Researcher: The target is listed as RNA signal recognition particle, and this may be just one domain of it: MAKYVDGFVLTVPKKNMAQYRKMAMQASKIFLKHGALEYKECVGDDMNIDWALPFPKLTKAKSDEVIVFSWITYKSRAARDRANKAMMNDPKMKEMSPDKMPFNMKRMAYGGFKTIVDK

The starting design is an 87-residue minibinder: MGAIIAALGAFLAENLRSEDEEELEELVEEYGIADEVIEKVKLAFKFFEAASDDEKLKKKVLKKVKKHLKKLERIARRARRSGGPSR

A model of the two together, with the target as the first chain:
């Protein structure tokens, strides 16, 4: 039962997606090792919507960018906080440290969410 | 990937917000000994630097980080002197 979710919406330059996917795989192992229940990274596909607020408009995605929707689920807020702290202590973090990230942190929306429907 | 930046950013912000040595010593106790906190601050800044293209902001944050690391090194020196074992 996942009572807490960290959610992310970001844009990634298309040319950087191979690096992004490789680093995301490494990150997933660290978070799942330290108590995350689920780790997902999804790229935008069906985005040409004219009857609602489309993600490209919401994110101000550029034509050379991919939209990524990702989340990490946890049993509780406390479990999520413990996972973040444990991740910082994991020696694999030094191995992941790149000269340049495949995305710009200013182009990321992030927040923590409490689950209200759990099916 | 966003989760890495979010967690390290929160850690860095919390560390840099500590204005006096007493608050900083409490933070060090929460996250470990002073030398370990120093390494985490350096790692968090490296990720921030890699994920930002704002050169003015990077310089501003670096200045704060350098000042903060000097405080942490004072705490580390005190801990080694008071806790250093005889041979």
């Amino acid at each position: 039962m996942a009572k807490y979710v960290d959610g992310f919406v970001l844009t990634v330059p298309k040319k950087n997606m191979a690096q992004y996917r490789k680093m995301a795989m490494q990150a997933s192992k660290i978070f799942l090792k330290h108590g995350a229940l689920e780790y997902k990274e999804c790229v935008g596909d069906d985005m040409n919507i004219d009857w609602a607020l489309p993600f490209p408009k919401l994110t101000k995605a550029k034509s050379d960018e991919v939209i990524v929707f990702s989340w990490i689920t946890y049993k509780s807020r406390a479990a999520r906080d413990r996972a973040n702290k444990a991740m910082m202590n994991d020696p694999k973090m030094k191995e992941m440290s790149p000269d340049k990230m495949p995305f710009n942190m200013k182009r990321m929306a992030y927040g923590g969410f409490k689950t209200i429907v759990d099916k | 990937m966003g989760a890495i930046i979010a967690a390290l950013g929160a850690f860095l912000a919390e560390n840099l917000r500590s204005e006096d040595e007493e608050e900083l010593e409490e933070l060090v106790e929460e996250y470990g000994i002073a030398d370990e906190v120093i390494e985490k601050v350096k790692l968090a800044f490296k990720f921030f630097e890699a994920a930002s293209d704002d050169e003015k902001l990077k310089k501003k944050v670096l200045k704060k980080v350098k000042k903060h690391l000097k405080k942490l090194e004072r705490i580390a020196r005190r801990a080694r002197r008071s806790g250093g074992p005889s041979r």

How does it sit?

Modeller: The structures are computed models and the binding outcomes are predictions drawn from them, not measurements. The binder's first helix lies against a methionine-rich hydrophobic surface. Binder Met1 nestles by target Tyr20, Met23 and Ala24, while binder Ile4 meets target Ala27, Phe31, Met87, Met93 and Met96. From the third helix, binder Phe47 rests on the target's Met93 to Met101 stretch.

Researcher: With Lys46→Leu and Phe47→Met in the binder, is binding tightened or loosened?

Modeller: Greatly loosened, by the look of the prediction. Lys46 lies against target Ser97, and Phe47 covers target Met93, Met96, Ser97, Pro98 and Met101. The variant has no reliable pose. A flexible methionine may replace that broad ring poorly, but the edits can't be separated. Neither is kept.

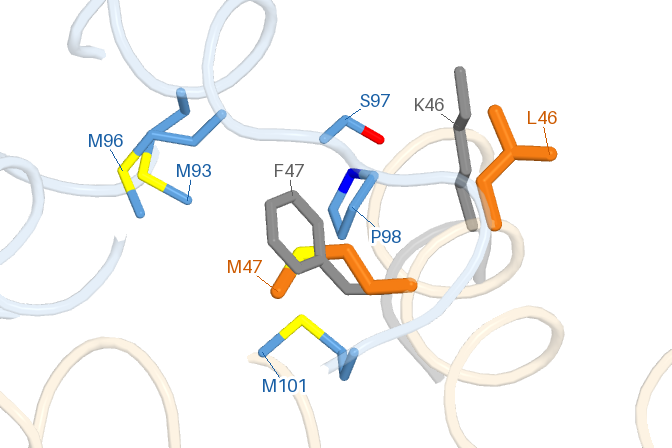
Phe47→Met and Lys46→Leu overlaid on the earlier pose near target Met93, Met96 and Ser97, with old side chains gray, new ones orange and target residues blue. The close-ups each come from a single predicted structure, whose polar contacts are dashed; the description keeps to bonds found in a majority of the models.

Researcher: Can you tell me whether Lys46→Pro improves or worsens binding?

Modeller: It is predicted to worsen it sharply. Lysine touches target Ser97; with proline, the binder's placement is uncertain. Proline lacks a backbone NH and probably distorts the helix just before binder Phe47. Lys46 stays.

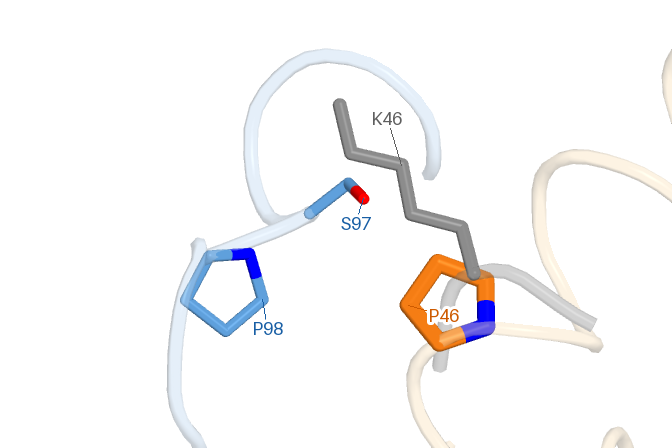
Lys46→Pro overlaid on the earlier pose beside target Ser97 and Pro98.

Researcher: Will the target be bound less tightly after Ile5→Phe and Phe48→Lys?

Modeller: Yes, less tightly, in the model. Ile5 fits among target Met101, Phe103, Met105 and Met108, and Phe48 also touches that Met105. No dependable pose emerges. Crowding at position 5 or charge at 48 could be responsible, and both edits are dropped.

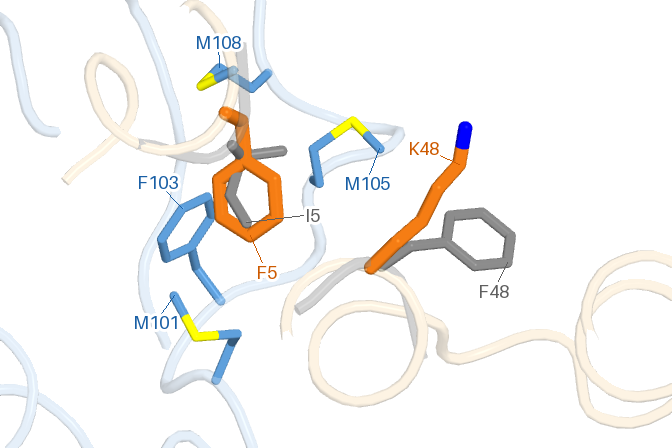
Ile5→Phe and Phe48→Lys with target Met101, Phe103, Met105 and Met108.

Researcher: With Leu8→Arg, Leu43→Val, Lys46→Thr and Asp54→Lys, does binding tighten or loosen?

Modeller: It is expected to loosen considerably, so the starting design stands. The new contacts are unclear, but arginine puts charge where Leu8 meets target Met88, and lysine reverses the charge that pairs Asp54 with target Lys106. Valine and threonine also suit helices poorly. Any of these might contribute.

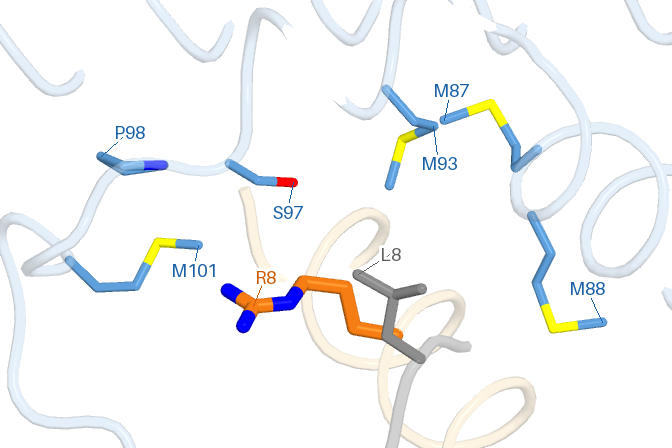
Leu8→Arg with target Met87, Met88 and Met93 among the residues drawn.

Researcher: Does Leu8→Ala improve or worsen binding?

Modeller: It improves it, as predicted here, and this becomes the working design. Leucine presses on target Met88, whereas alanine only grazes it. Binder Met1 gains target Pro102 and binder Leu43 gains target Lys94, though binder Ile4 loses target Phe31. The smaller side chain may let the binder settle more comfortably.

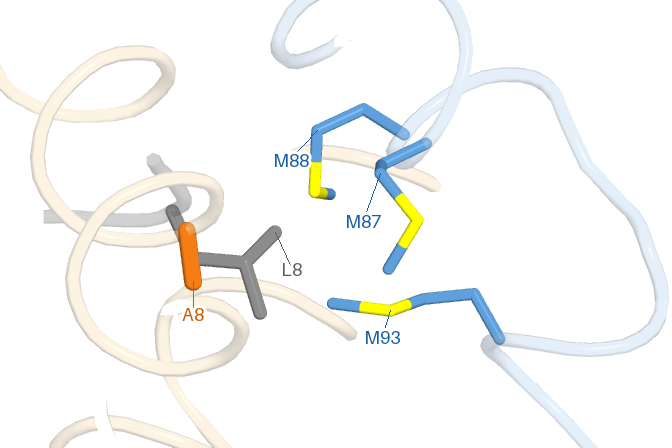
Leu8→Ala beside target Met87, Met88 and Met93.

Researcher: Will the target be held less tightly after Ala7→Gln, Leu43→Gln, Lys46→Tyr and Phe48→Leu?

Modeller: Yes, far less tightly, the prediction says. The original residues touch target Asn84, Met93 and Lys94, Ser97, and Met105 respectively, and the variant can't be placed with confidence. Polar glutamines may be awkward in these close-packed spots, though no edit is isolated. None carries forward.

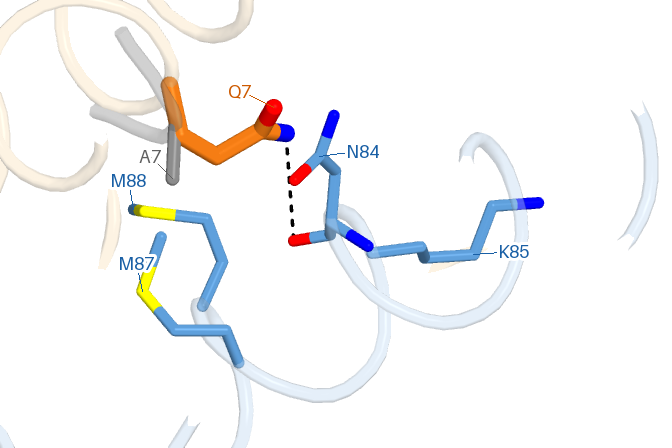
Ala7→Gln with target Asn84, Lys85, Met87 and Met88.

Researcher: With Ala50→Pro, is binding tightened or loosened?

Modeller: Much loosened, going by the model. Ala50 touches target Lys100 and shares a backbone hydrogen bond with target Met101. The variant's pose is unresolved, plausibly because proline bends the helix that presents this backbone. Ala50 remains.

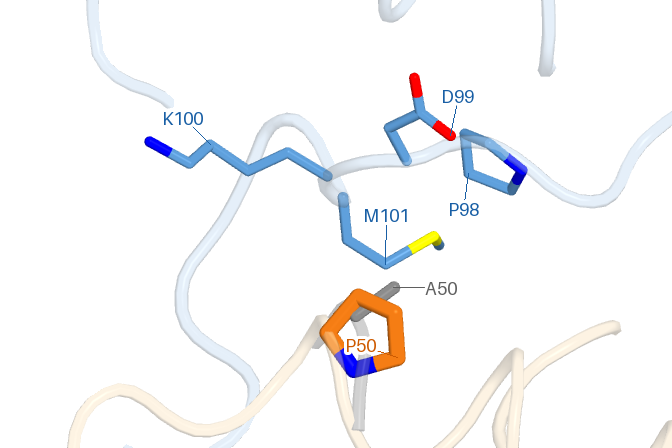
Ala50→Pro beside target Pro98, Asp99, Lys100 and Met101.

Researcher: Can you tell me whether Met1→Ala with Ile5→Met improves or worsens binding?

Modeller: The pair improves predicted binding, and both enter the working design. Ala1 retains backbone hydrogen bonds to target Tyr20 and Glu41 but gives up target Tyr39 and Met101 to Phe103. Met5 keeps target Met101 and Phe103 while losing Met105 and Met108. Binder Ile4 gains target Met23, and binder Ala6 gains target Phe8. Perhaps the helix seats better, but the contacts don't clearly explain the gain.

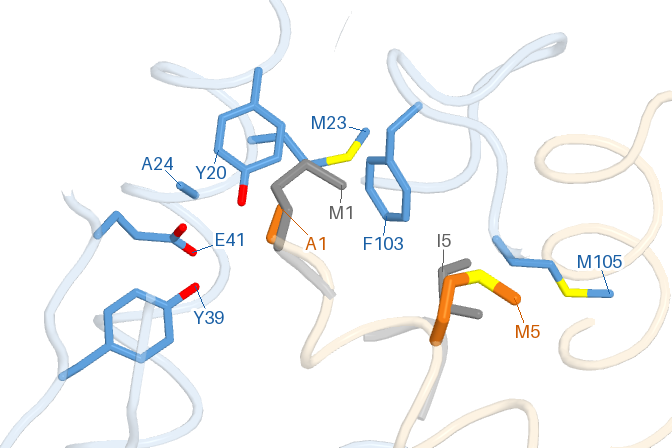
Met1→Ala and Ile5→Met with target Tyr20, Glu41, Phe103 and their neighbours.

Researcher: Will the target be bound less tightly after Phe47→Trp and Ala50→Tyr?

Modeller: Yes, much less tightly, as modelled. Trp47 trades target Ser97 for Met105. Tyr50 loses the backbone bond to target Met101, instead touching target Pro98, Asp99 and Met105 and bonding to Lys106. Binder Ala1, Ile4 and Met5 each lose a partner while gaining contacts only in part, so the larger rings may shift the whole binder. Both are discarded.

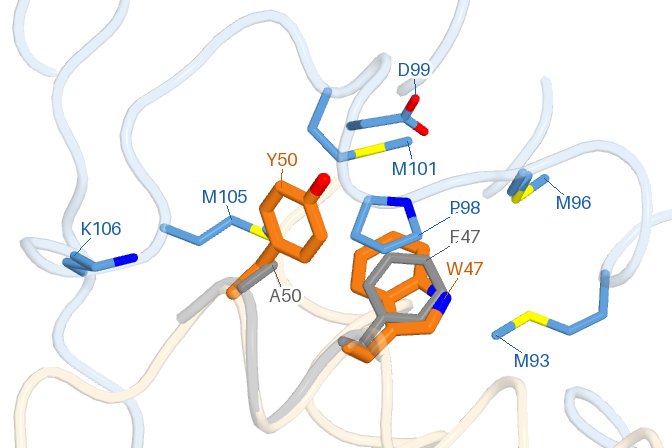
Phe47→Trp and Ala50→Tyr, with the old binder overlaid on the new pose, near target Met96, Pro98, Met105 and Lys106.

Researcher: With Gly2→Leu and Ala50→Val, is the grip tightened or loosened?

Modeller: Loosened a great deal, by prediction, and neither is adopted. Gly2 sits just off target Phe8, Tyr20, Glu41, Phe103 and Met108, where leucine may lack room. Branched valine could also disturb Ala50's close approach to target Met101. Without a trustworthy pose, both ideas are tentative.

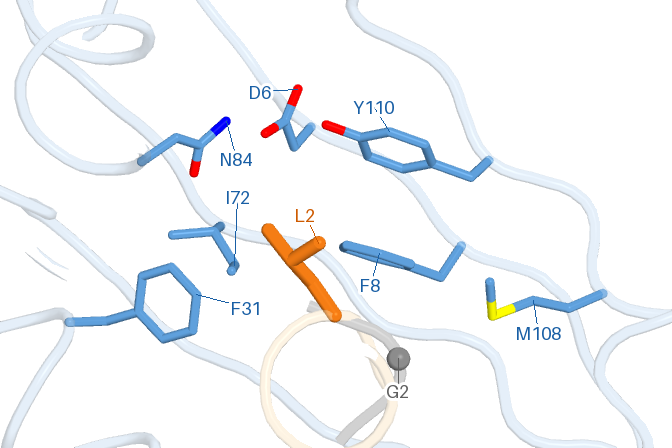
Gly2→Leu with target Phe8, Phe31, Ile72 and Met108 among the residues drawn.

Researcher: Do Ile4→Glu, Met5→Leu, Ala6→Leu and Ala8→Ser improve or worsen binding?

Modeller: They worsen it severely in the prediction, leaving the working design unchanged. No convincing pose appears. Glutamate would put charge among target Met23, Ala27, Met93 and Met96, with no positive partner there. That is a likely cost, though leucine might also crowd Ala6's place against target Phe8 and Tyr110.

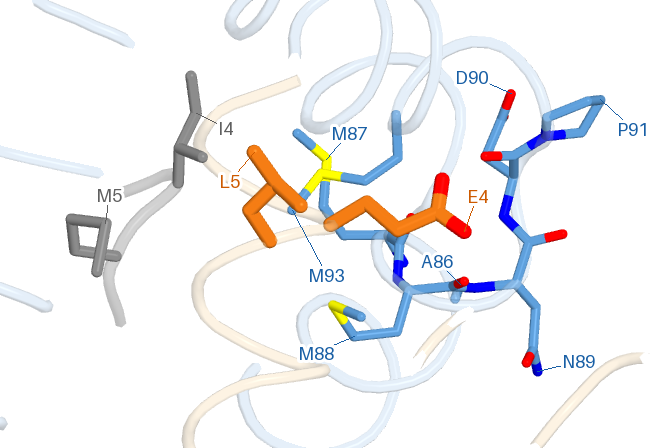
Ile4→Glu and Met5→Leu overlaid on the earlier pose, with target Met87, Met88 and Met93 among those shown.

Researcher: Will the target be bound less tightly after Ala1→Met, Asn15→Leu, Asp20→Ser and Glu30→Gln?

Modeller: No, more tightly, according to the model, and all four join the working design. Met1 regains target Met101 and Phe103 and the backbone bond to target Tyr39. Gln30 replaces a salt bridge to target Lys85 with a hydrogen bond and packing, and adds a backbone bond to target Asn89. Positions 15 and 20 make no lasting target contact. The gains at 1 and 30 could explain the result, but neither is tested alone.

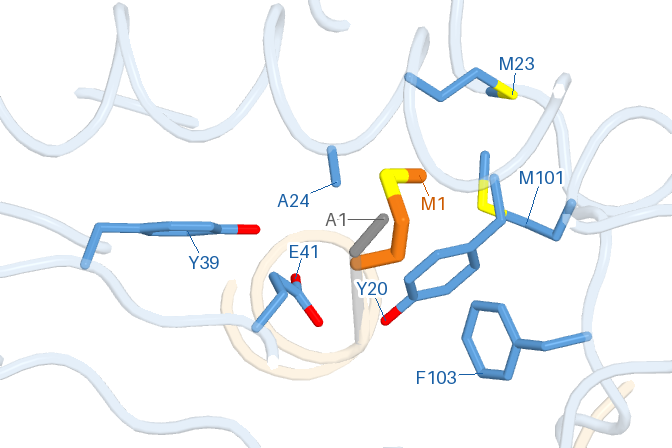
Ala1→Met among target Tyr20, Met23, Ala24, Tyr39, Glu41, Met101 and Phe103.

Researcher: With Tyr31→Asp, Leu43→Tyr, Phe47→Gln and Ala50→Glu, is binding tightened or loosened?

Modeller: Markedly loosened, by the look of the model. Asp31 gives up packing on target Lys85 and Met88 for a hydrogen bond to Asn89, and Gln47 merely brushes the patch phenylalanine covers. Tyr43 adds target Ser97 and Glu50 a backbone bond to target Lys106, which apparently can't offset the lost aromatic packing. None is retained.

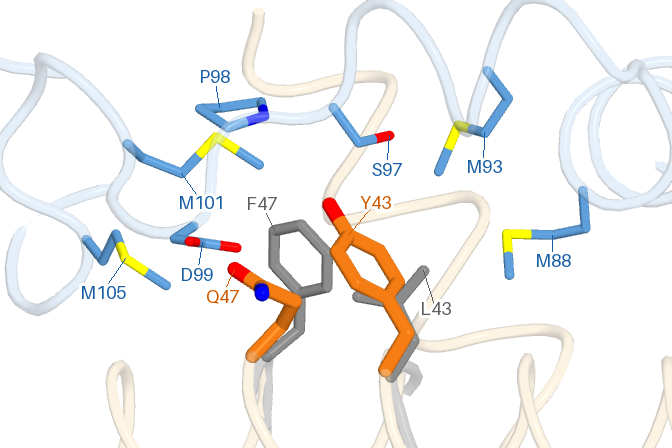
Phe47→Gln and Leu43→Tyr near target Met93, Ser97, Pro98 and Met101.

Researcher: Can you tell me whether Gly2→Trp, Ile4→Trp, Lys46→Met and Phe47→Ile improve or worsen binding?

Modeller: They worsen computed binding substantially and are set aside. Trp2 reaches widely, including target Phe8, Tyr20 and Glu41, while Trp4 leaves target Ala27 and reaches Asp90 and Lys92. But binder Met1 loses target Tyr20 and Ala24, and Ile47 hardly meets the target. Met46 keeps target Pro98. The new bulk seems to displace useful contacts.

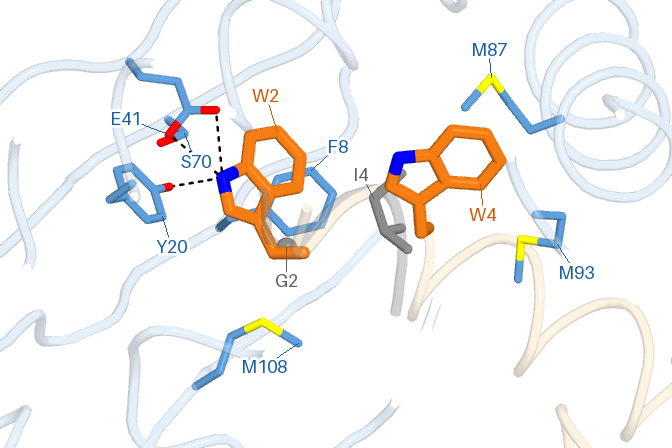
Gly2→Trp and Ile4→Trp with target Phe8, Tyr20, Glu41, Met87 and Met93 among those drawn.

Researcher: Will the target be bound less tightly after Lys71→Arg and Ile75→Leu?

Modeller: No, about equally tightly, as predicted. These conservative edits lie in the fourth helix, with no persistent target contact before or after. The working design keeps Lys71 and Ile75.

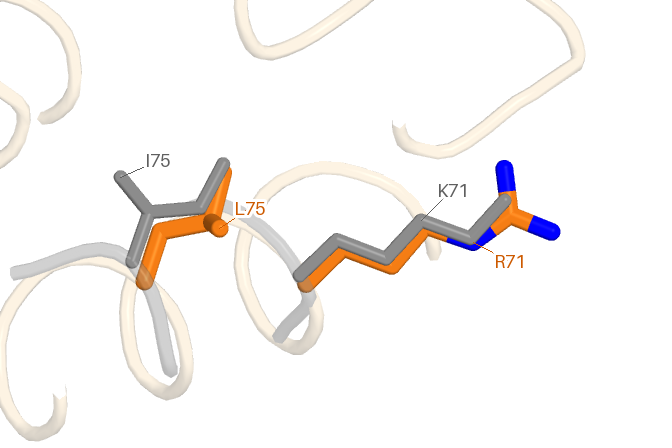
Lys71→Arg and Ile75→Leu, with no target residue near enough to draw.

Researcher: With Gly2→Leu, Ala3→Lys, Ile4→Leu and Phe47→Leu, does binding tighten or loosen?

Modeller: It is modelled to loosen heavily, so none is kept. Leu2 packs around target Phe8, and Lys3 forms a salt bridge with target Glu41 and a hydrogen bond to Ser70. However, binder Met1 loses its backbone bonds to target Tyr20 and Tyr39, Leu4 loses target Ala27, and Leu47 loses target Ser97 and Met101. Larger neighbours may be pushing Met1 out of position.

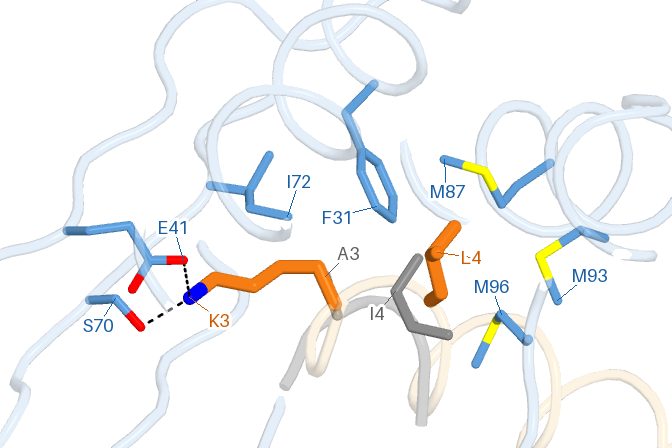
Ala3→Lys and Ile4→Leu near target Phe31, Glu41, Ser70, Met87 and Met96.

Researcher: Do Ile4→Asn, Ala7→Ile, Phe11→Leu and Glu14→Asp improve or worsen binding?

Modeller: They worsen it greatly, by prediction, and are left behind. Asn4 keeps only target Met96, losing Ala27, Met87 and Met93. Ile7 adds target Phe31 and Met96, Leu11 still meets target Met88, and Asp14 remains marginal at target Lys85. A polar side chain in Ile4's hydrophobic site is the likeliest cost, though unproven.

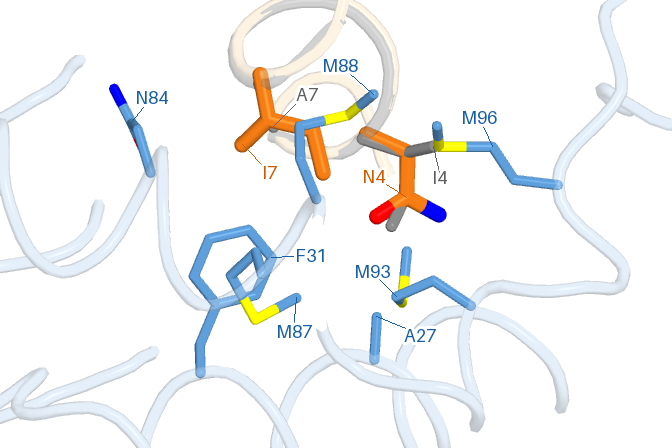
Ala7→Ile and Ile4→Asn among target Ala27, Phe31, Met87, Met93 and Met96.

Researcher: Will the target be held less tightly after Glu19→Ala?

Modeller: Yes, less tightly, in the prediction, so Glu19 stays. Neither version of this loop residue holds a target contact. Contacts shift elsewhere, with binder Ile4 losing target Met87 and binder Met5 trading target Met105 and Met108 for Met101, but nothing shows why.

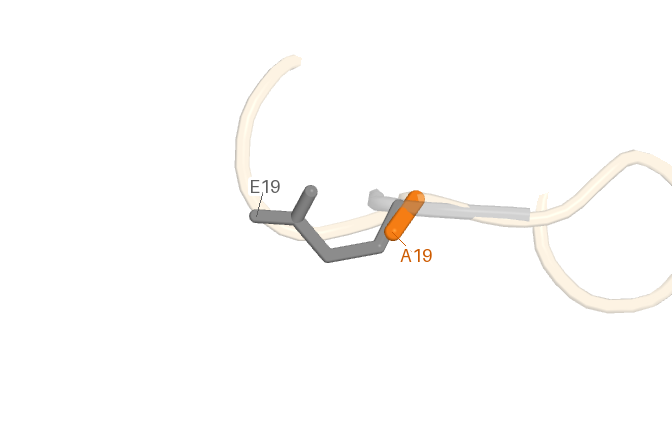
Glu19→Ala with the old binder overlaid on the new pose and no target residue close enough to draw.

Researcher: With Ala8→Gly, is binding tightened or loosened?

Modeller: Loosened, the model suggests, and Ala8 stays. Alanine grazes target Met88 and Met93, glycine only Met88, and binder Gln30 stops packing against target Lys85. Alanine may be small enough to fit while supporting the helix better than glycine.

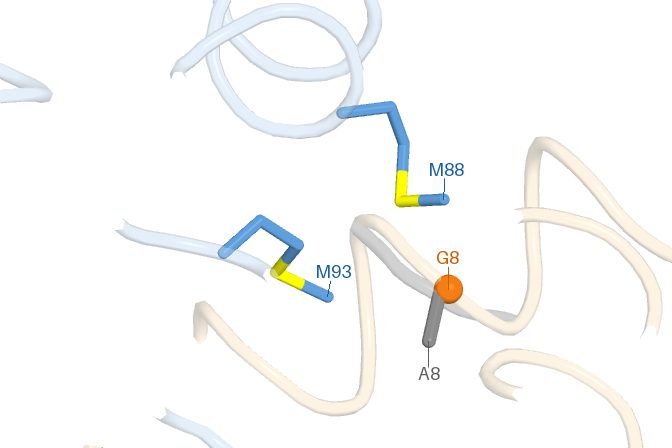
Ala8→Gly beside target Met88 and Met93.

Researcher: Which design comes out best overall?

Modeller: The working design, carrying Ile5→Met, Leu8→Ala, Asn15→Leu, Asp20→Ser and Glu30→Gln, with Met1 restored. It has a confidently modelled interface and is predicted to bind far better than the start. Its sequence is: MGAIMAAAGAFLAELLRSESEEELEELVEQYGIADEVIEKVKLAFKFFEAASDDEKLKKKVLKKVKKHLKKLERIARRARRSGGPSR

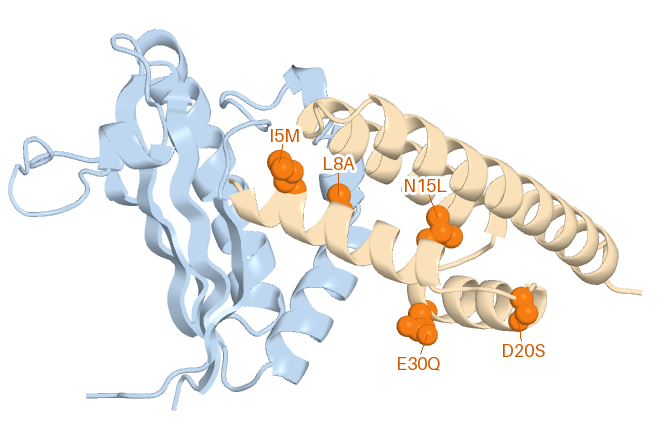
The final complex, with the target pale blue, the binder pale orange and side chains that differ from the start as orange spheres.

Researcher: What does this target want from a binder?

Modeller: The predictions favor well-fitted hydrophobic side chains on intact helices. Binder Met1 packs by target Tyr20 and Phe103, its backbone bonding to target Tyr20, Tyr39 and Glu41, although alanine is tolerated there. Binder Ile4 fills the site among target Ala27, Met87, Met93 and Met96, and flexible Met5 lies against target Phe103, Met105 and Met108. Binder Phe47 covers the target's Met96 to Met105 stretch. Every replacement of Ile4 or Phe47 fares much worse, though always alongside other edits.

Around these, the models favor small residues: glycine at binder position 2 and alanine at 3, 6, 7, 8 and 50, with the clearest evidence at 8. At the edge, binder Phe11 and Tyr31 cover target Met88, and Gln30 offers hydrogen bonds to target Lys85 and Asn89. The predictions argue against proline at 46 or 50, polar or charged groups at 4 or 47, and extra bulk that gains contacts while unsettling the binder's N-terminus.